# Shaping a nanobody against tRNA-specific adenosine deaminase

A glutamate projects from a helix near the start of tRNA-specific adenosine deaminase, between an arginine and a lysine on the neighbouring turns. This charged stripe and the hydrophobic surface beside it formed the site for a designed nanobody.

Target sequence: MSIQQSNSDQKNIDSFYMLRCLELAQKAFQQQEVPVGAIVVDHSNNSIIAEAYNLRETHNNATAHAELIAISNACQNLARWRLTGCTLYVTLEPCFMCAGAIILARLPRVVFATFDPKAGAVGSLTNLLSDSRLNHTCEVTTGIFAEESSLLLKSFFKLRRNK

Starting nanobody: QVQLVESGGGLVQAGGSLRLSCAASGFTISNSNTYWYRQAPGKEREWVAAIFWIIGLIRYADSVKGRFTISRDNAKNTVYLQMNSLKPEDTAVYYCNVPDFASPDYIPHYWGQGTQVTVSA

This is the structural model for those sequences.
Amino acid sequence: MSIQQSNSDQKNIDSFYMLRCLELAQKAFQQQEVPVGAIVVDHSNNSIIAEAYNLRETHNNATAHAELIAISNACQNLARWRLTGCTLYVTLEPCFMCAGAIILARLPRVVFATFDPKAGAVGSLTNLLSDSRLNHTCEVTTGIFAEESSLLLKSFFKLRRNK
Amino acid sequence: QVQLVESGGGLVQAGGSLRLSCAASGFTISNSNTYWYRQAPGKEREWVAAIFWIIGLIRYADSVKGRFTISRDNAKNTVYLQMNSLKPEDTAVYYCNVPDFASPDYIPHYWGQGTQVTVSA
Repeated sequence: MSIQQSNSDQKNIDSFYMLRCLELAQKAFQQQEVPVGAIVVDHSNNSIIAEAYNLRETHNNATAHAELIAISNACQNLARWRLTGCTLYVTLEPCFMCAGAIILARLPRVVFATFDPKAGAVGSLTNLLSDSRLNHTCEVTTGIFAEESSLLLKSFFKLRRNK
Repeated sequence: QVQLVESGGGLVQAGGSLRLSCAASGFTISNSNTYWYRQAPGKEREWVAAIFWIIGLIRYADSVKGRFTISRDNAKNTVYLQMNSLKPEDTAVYYCNVPDFASPDYIPHYWGQGTQVTVSA
């Protein structure tokens, strides 16, 4: 399954949820974390069932990525490991670890704002979510609030460089 | 107590202009994102415009880009939506909305009561 842009009706829905992810990314920024935010939406009732932002520094945990925390919490909140009928929204292209978590959780759809050329596994370094050797297919949409997400990340790393 | 009060709505002919205001009290808008949303009868609430605080960007939904302008006056603690070249499909209740980033656990949103905008053909 190839990466694609939202159509106009879906773009409105995705913009609503991606704006929430950007707010979570801004929260991470304020806490001196790499500014990535993620949510899981359950389409059966159109509700956000998990929200997270990057907590790697705060938790001293290399795997405390926004996506992984959101997926883990969504599974716990639904009391199941399959996230069928759900969409993951995240401000940055998932890395290899988080792409693996998406596959394992059977997420049918992922929306991300901006690419990660250095570490992204959903279009940059590779695309694990469209690898035909895997037994899970995931629809991927990108581009909504891409510039906003990118600038927030650039602003974060600019501050660290000037230290 | 946080309060957001919208004003400036009304009836206008297609092609006309309106300026909406959202006055904030109990909260300082200069240190937060500021949004406008709208909701037409029988439709879901949709995002219209945003000021993003940290990155300093202003953004618009595609349906209003080039016609609407969001701005704010920090001295008056007020956010505005200038709406030009109005179309019948812009008819909706318009809401201002401000997230509160102070809570460590969640981000609550404050909403105004809404102001009706009606655009006649």

Nothing was measured in the laboratory; every structure and binding effect here is a computational prediction. Numbering runs sequentially along each chain.

The glutamate is the target's Glu23. The binder's first antigen-binding loop, CDR1, initially met it through Tyr35, while CDR3 ran along the target's Arg20, Glu23 and Lys27. CDR2 covered the adjacent patch around the target's Phe145, Glu148, Leu151 and Leu152. In each round, a script made swaps in the running best, which was replaced only by a variant predicted to be better.

## 1. Pro99Leu and Ser103Arg

In summary, Pro99Leu with Ser103Arg was a large predicted setback. In CDR3, Pro99 had rested against the target's Glu23, and the backbone of Ser103 had hydrogen-bonded to its Lys27. The variant could not be placed reliably on the target. Losing proline's rigidity or bringing a positive charge near Lys27 could each have been responsible.

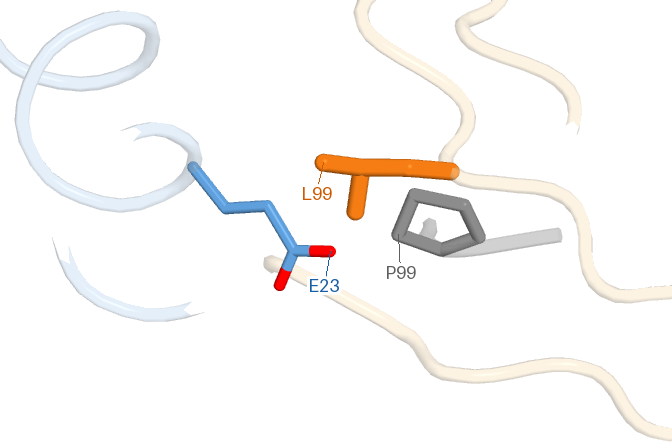
Pro99Leu beside the target's Glu23, with the old side chain gray, the new one orange and target residues blue. Only one of the repeated predictions is pictured each time, with dashes for its possible hydrogen bonds; only those that persist from model to model count as bonds in the text.

## 2. Phe52Tyr and Pro99Met

Relative to the running best, Phe52Tyr with Pro99Met made a much poorer predicted binder. Phe52 of CDR2 had nestled among the target's Leu19, Leu22, Phe145 and Glu148, and no dependable binding arrangement emerged after the swaps. A hydroxyl may be costly in that largely hydrophobic spot, but Pro99 had also gone, so the blame could not be assigned.

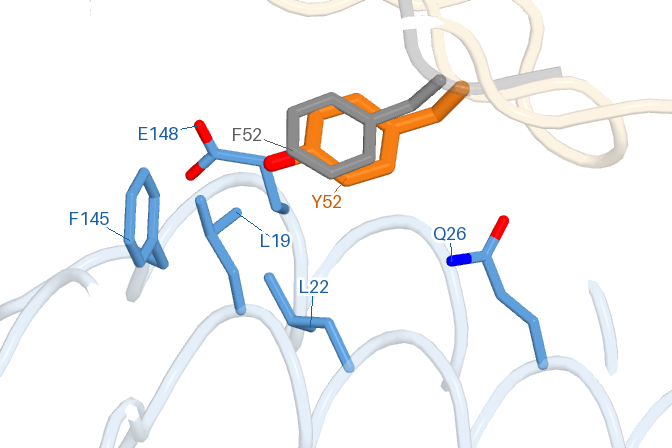
Phe52Tyr among the target's Leu19, Leu22, Gln26, Phe145 and Glu148.

## 3. Ile55Val and Ile107Ser

Modelling suggested that Ile55Val with Ile107Ser greatly loosened binding. Ile55 of CDR2 had touched the target's Glu148, Leu151 and Leu152. Ile107 of CDR3 had lain against its Glu23 and Leu24, with a backbone hydrogen bond to Arg20. Both swaps removed hydrophobic surface, which may explain why the variant's position was uncertain.

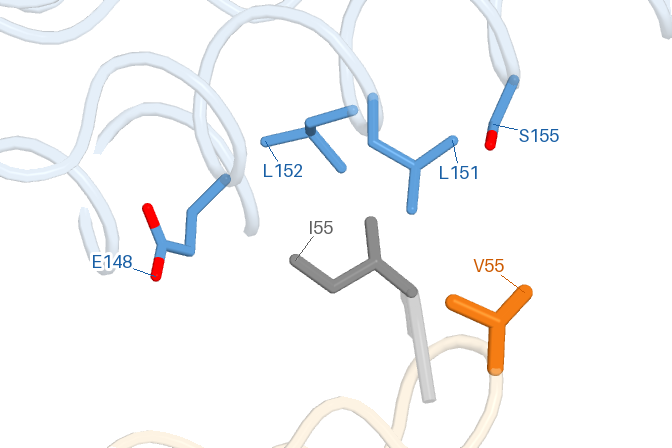
Ile55Val, laid onto the earlier design's pose, near the target's Glu148, Leu151, Leu152 and Ser155.

## 4. Pro99Tyr

With Pro99Tyr, interaction with the target was predicted to be strongly disfavoured. The compact proline against the target's Glu23 became a large aromatic residue, and no convincing complex formed. This lone swap showed that position 99 was sensitive, perhaps because space was tight or because proline held CDR3 in shape.

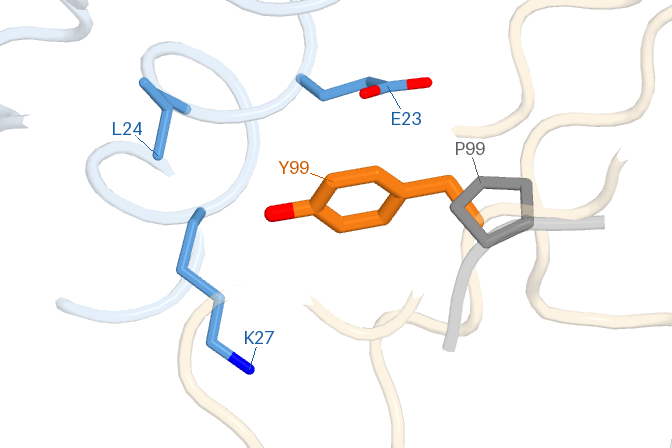
Pro99Tyr near the target's Glu23, Leu24 and Lys27.

## 5. Ile107Phe

Ile107Phe amounted to a major predicted setback. The ring packed against the target's Arg20 and Leu24, but the position lost its contact with Glu23 and its backbone hydrogen bond to Arg20. The binder's Phe101 also left Glu23, while its framework Tyr37 gained the target's Leu19. The wider side chain probably changed how CDR3 sat on the helix.

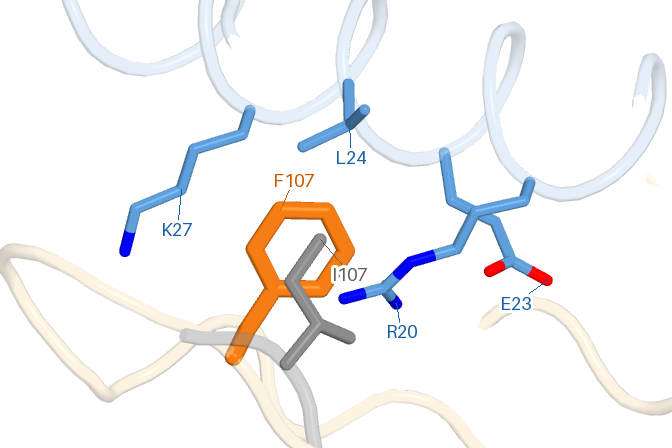
Ile107Phe beside the target's Arg20, Glu23, Leu24 and Lys27.

## 6. Ser103Tyr and Ile107Tyr

Compared with the running best, Ser103Tyr with Ile107Tyr gave a poorer predicted binder. Tyr103 only grazed the target's Lys27, and Tyr107 lay against its Arg20 and Ile48 instead of Glu23 and Leu24. Both positions lost their backbone hydrogen bonds, as did the binder's Phe101, and its His109 stopped bonding to Glu23. New framework contacts with the target's Asn12, Phe16 and Leu19 apparently did not compensate.

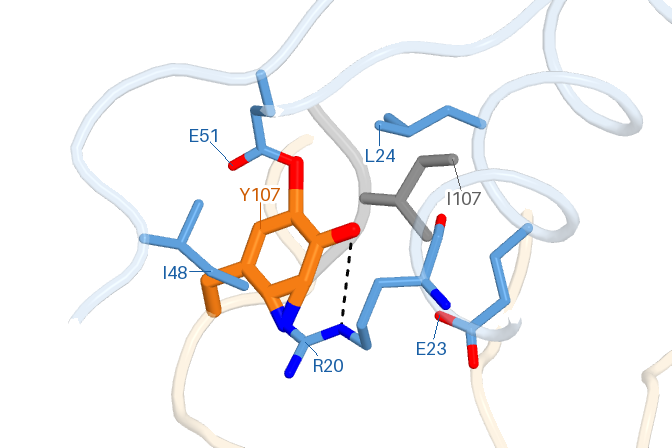
Ile107Tyr, with the old binder laid onto the new pose, near the target's Arg20, Glu23, Leu24, Ile48 and Glu51.

## 7. Ile55Leu and Pro104Val

The modelled complex indicated that Ile55Leu with Pro104Val weakened binding considerably. Leu55 kept the target's Leu151 but lost Glu148 and Leu152, while CDR3's Val104 remained as peripheral as the proline had been. Elsewhere, the binder's His109 lost its hydrogen bond to the target's Arg20. Isoleucine's branching may fit position 55 better, although an effect of Val104 on loop shape could not be excluded.

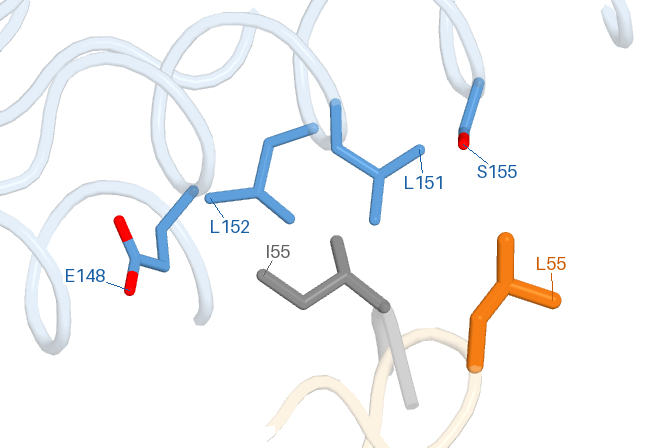
Ile55Leu beside the target's Glu148, Leu151, Leu152 and Ser155.

## 8. Phe101Ser

Under Phe101Ser, interaction with the target was predicted to be favoured. Phe101 in CDR3 had packed against the target's Glu23 and Gln26 and made a backbone hydrogen bond to Lys27; serine merely brushed Lys27 and Gln30. However, the binder's Asn33 now touched and hydrogen-bonded to Glu23, while its His109 gave up a bond to Glu23 and packed against Arg20. Removing a bulky ring from these polar surroundings may have let its neighbours settle. This variant became the running best.

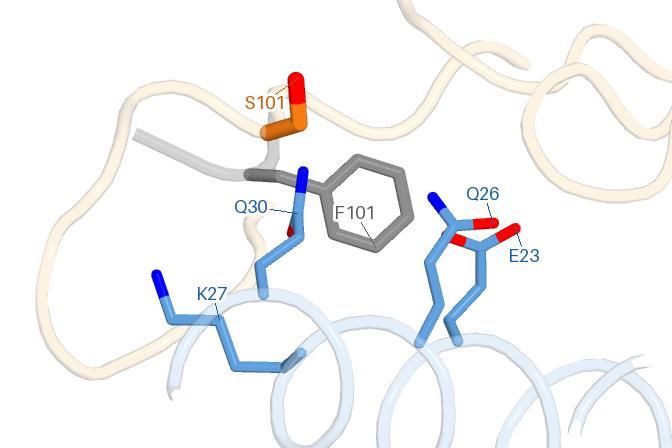
Phe101Ser near the target's Glu23, Gln26, Lys27 and Gln30.

## 9. Pro104Arg

Pro104Arg came out as a neutral change in the predictions. Proline had skimmed the target's Lys27 and Gln31, and arginine skimmed its Lys27 and Tyr53. A position at the rim could presumably accommodate a long, charged side chain in solvent. The swap was not kept.

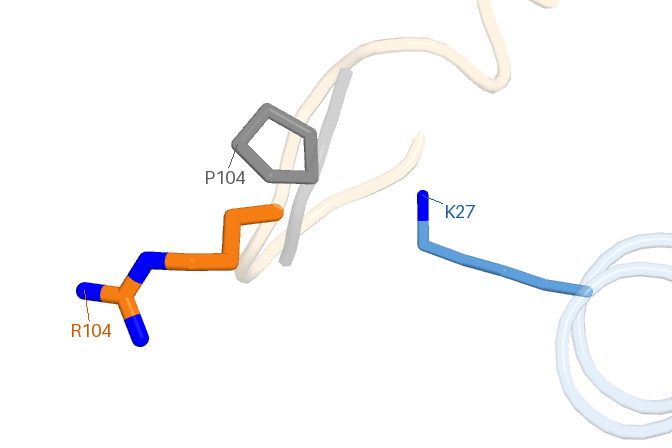
Pro104Arg, with the old binder laid onto the new pose, near the target's Lys27.

## 10. Pro99Ala and Ser103Asn

Against the running best, Pro99Ala with Ser103Asn made a far poorer predicted binder. Ala99 still touched the target's Glu23, and Asn103 kept the backbone bond to its Lys27. The binder's Asn33 lost its hold on Glu23, while His109 regained a hydrogen bond there. These modest shifts did not explain so large a drop.

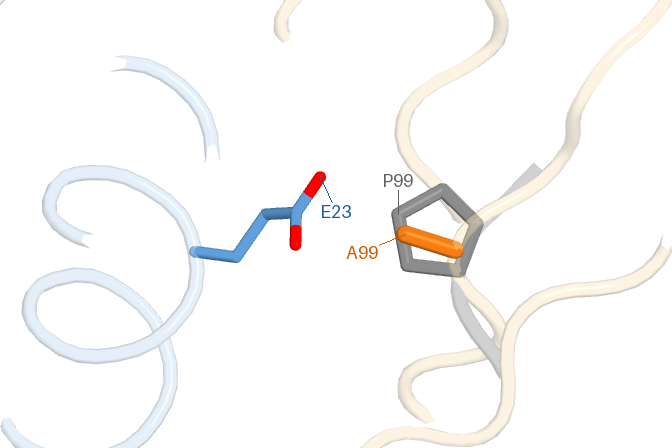
Pro99Ala beside the target's Glu23.

## 11. Tyr35Lys and Asp105Val

Modelling suggested that Tyr35Lys with Asp105Val sharply loosened binding. Tyr35 had packed against the target's Leu19 and Glu23 and hydrogen-bonded to the latter, whereas CDR3's Asp105 had made no consistent contact. The variant found no reliable position. Lysine could in principle pair with Glu23, but losing the ring seemed the likelier cause, though the two swaps were not separated.

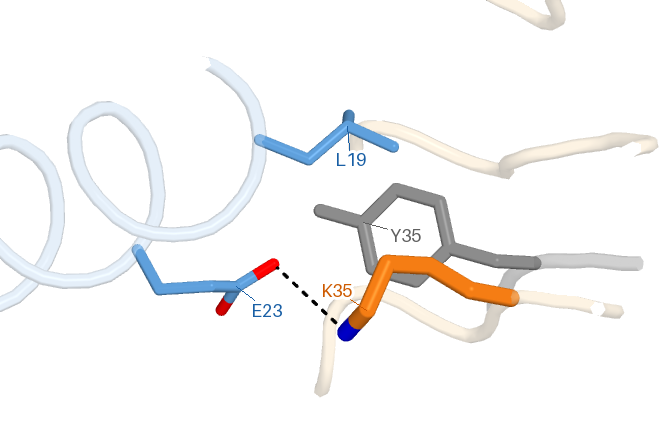
Tyr35Lys beside the target's Leu19 and Glu23.

## 12. Tyr35Ile

With Tyr35Ile, the interaction was predicted to be disfavoured. Isoleucine retained the target's Leu19 but lost both packing and hydrogen bonding to Glu23. The binder's Asn33 also left Glu23, although its framework Arg45 gained the target's Phe16. Tyrosine probably suited this position because it offered a ring to the leucine and a hydroxyl to the glutamate.

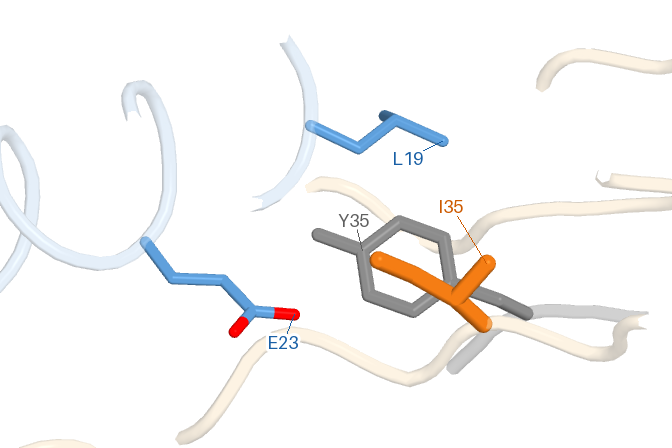
Tyr35Ile beside the target's Leu19 and Glu23.

## 13. Ser101Phe and His109Asp

Taken together, Ser101Phe and His109Asp were a large predicted setback. The restored ring packed against the target's Gln26 and Gln30. CDR3's Asp109 formed a salt bridge with its Arg20, replacing histidine's packing against Arg20 and Glu23. Other CDR3 contacts appeared, while the binder's Trp111 left the target's Phe16. Undoing the earlier gain at position 101 and placing an acid near Glu23 may both have hurt.

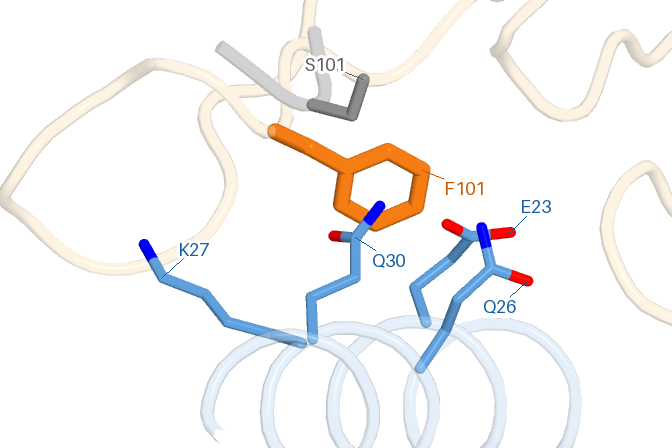
Ser101Phe near the target's Glu23, Gln26, Lys27 and Gln30.

## 14. Phe52Lys and Ile55Ser

Relative to the running best, Phe52Lys with Ile55Ser produced a much poorer predicted binder. The original side chains had together covered the target's Leu19, Phe145, Glu148, Leu151 and Leu152. With charged and polar replacements, no trustworthy complex emerged, consistent with CDR2 needing a hydrophobic face for this patch.

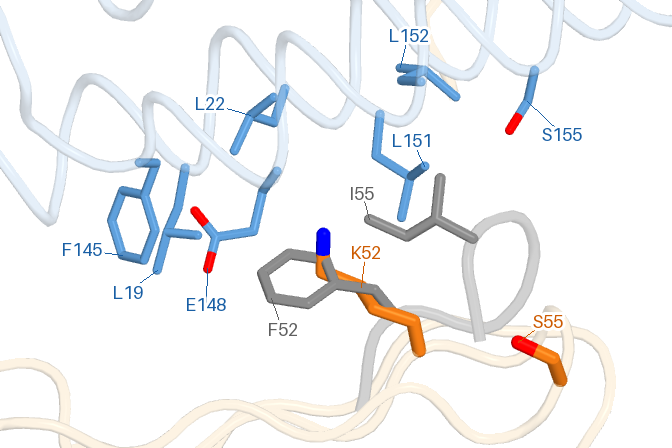
Phe52Lys and Ile55Ser, laid onto the earlier design's pose, near the target's Leu19, Leu22, Phe145, Glu148, Leu151, Leu152 and Ser155.

## 15. Pro99Ala and His109Asp

The modelled complex suggested that Pro99Ala with His109Asp loosened binding. Ala99 kept its contact with the target's Glu23, but Asp109 lost that residue and this time only grazed Arg20. The binder's Ser101 and Tyr106 gained contacts with the target's Lys27, and its Arg45 replaced Trp111 against the target's Phe16. Both swaps had appeared in earlier unfavourable pairs, but neither was tested alone.

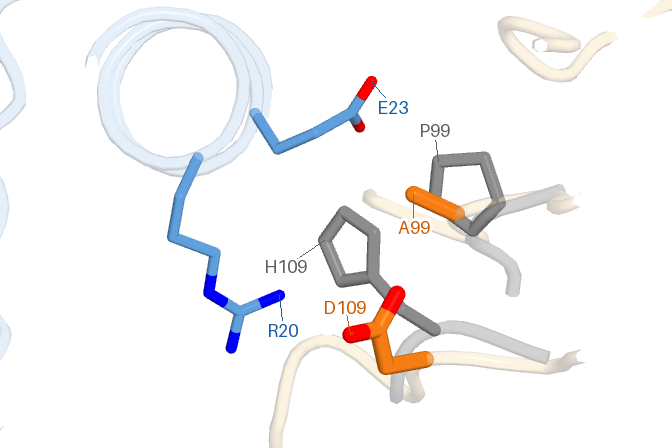
His109Asp and Pro99Ala beside the target's Arg20 and Glu23.

## 16. Arg59Lys and Ser101Glu

Under Arg59Lys with Ser101Glu, the interaction was predicted to be favoured. Glu101 packed against and hydrogen-bonded to the target's Gln26, which serine had not done. In CDR2, Lys59 lost arginine's salt bridges to the target's Glu147 and Glu148 but packed against Phe145 and Glu148. The binder's Trp47 and Trp53 gained the target's Asn12 and Gln30, respectively, while Asn33 left Glu23. Glutamate's longer polar reach was a plausible contributor, though not an isolated one. Both swaps entered the running best.

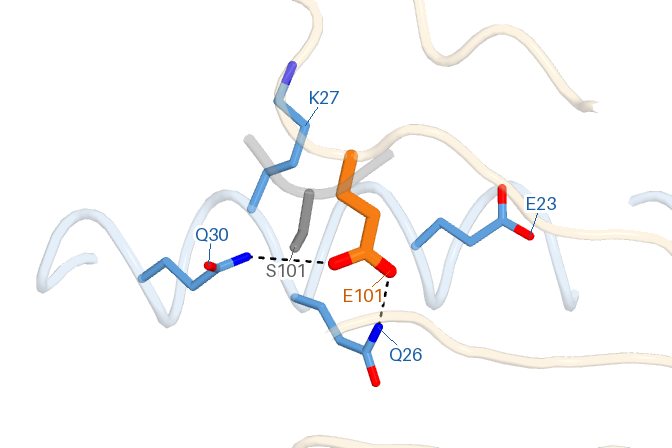
Ser101Glu near the target's Glu23, Gln26, Lys27 and Gln30.

## 17. Leu57Thr and Lys59Arg

In summary, Leu57Thr with Lys59Arg was a predicted improvement. CDR2's Leu57 had packed against the target's Glu147, Glu148 and Leu151, whereas threonine only brushed the last two. The restored Arg59 kept the packing against Phe145 and Glu148 and recovered a salt bridge to Glu148. That charge pairing may have helped, as may a smaller polar residue beside the glutamates. Both swaps were kept.

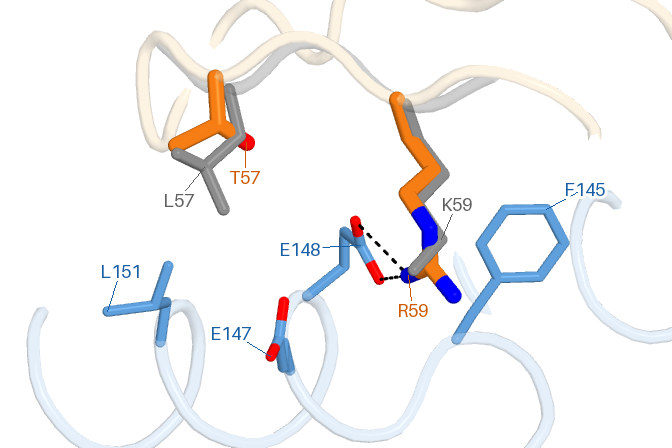
Lys59Arg and Leu57Thr near the target's Phe145, Glu147, Glu148 and Leu151.

## The resulting design and its lessons

The design from round 17 was the overall best, with a confidently modelled interface and far better predicted binding than the start. Its only net changes were Leu57Thr and Phe101Glu.

Final nanobody: QVQLVESGGGLVQAGGSLRLSCAASGFTISNSNTYWYRQAPGKEREWVAAIFWIIGTIRYADSVKGRFTISRDNAKNTVYLQMNSLKPEDTAVYYCNVPDEASPDYIPHYWGQGTQVTVSA

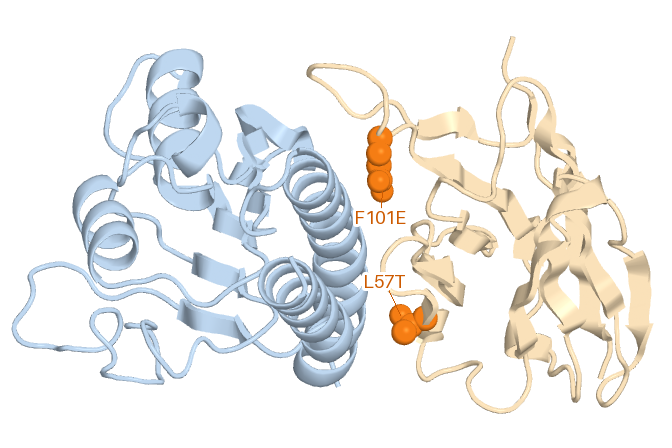
The final complex, with the target pale blue, the binder pale orange and the side chains that differ from the start as orange spheres.

Along the target's charged stripe, the predictions favoured a tyrosine at binder position 35, bridging Leu19 and Glu23. They also favoured retaining Pro99 against the target's Glu23, Ile107 across its Glu23, Leu24 and Lys27, and His109 bonding to its Arg20 and Glu23. Binder position 101 did better with a polar side chain than with phenylalanine, and the final glutamate hydrogen-bonded to the target's Gln26 and Gln30.

On the adjacent patch, the favoured designs kept hydrophobic Phe52, Ile54 and Ile55 against the target's Leu19, Leu22, Phe29, Phe145, Leu151 and Leu152, with Arg59 pairing with the target's Glu148. Binder position 57 could be small and polar, and position 104 tolerated arginine. Framework residues completed the interface at the target's Lys11, Asn12 and Phe16.

The predictions argued against aromatic bulk at binder positions 99 and 107 and against losing Tyr35. Less decisively, because those swaps came in pairs, they also disfavoured an acid at 109 and changes to Phe52 or Ile55. Overall, they favoured hydrophobic side chains on the target's hydrophobic patch and polar partners for its glutamines and glutamates.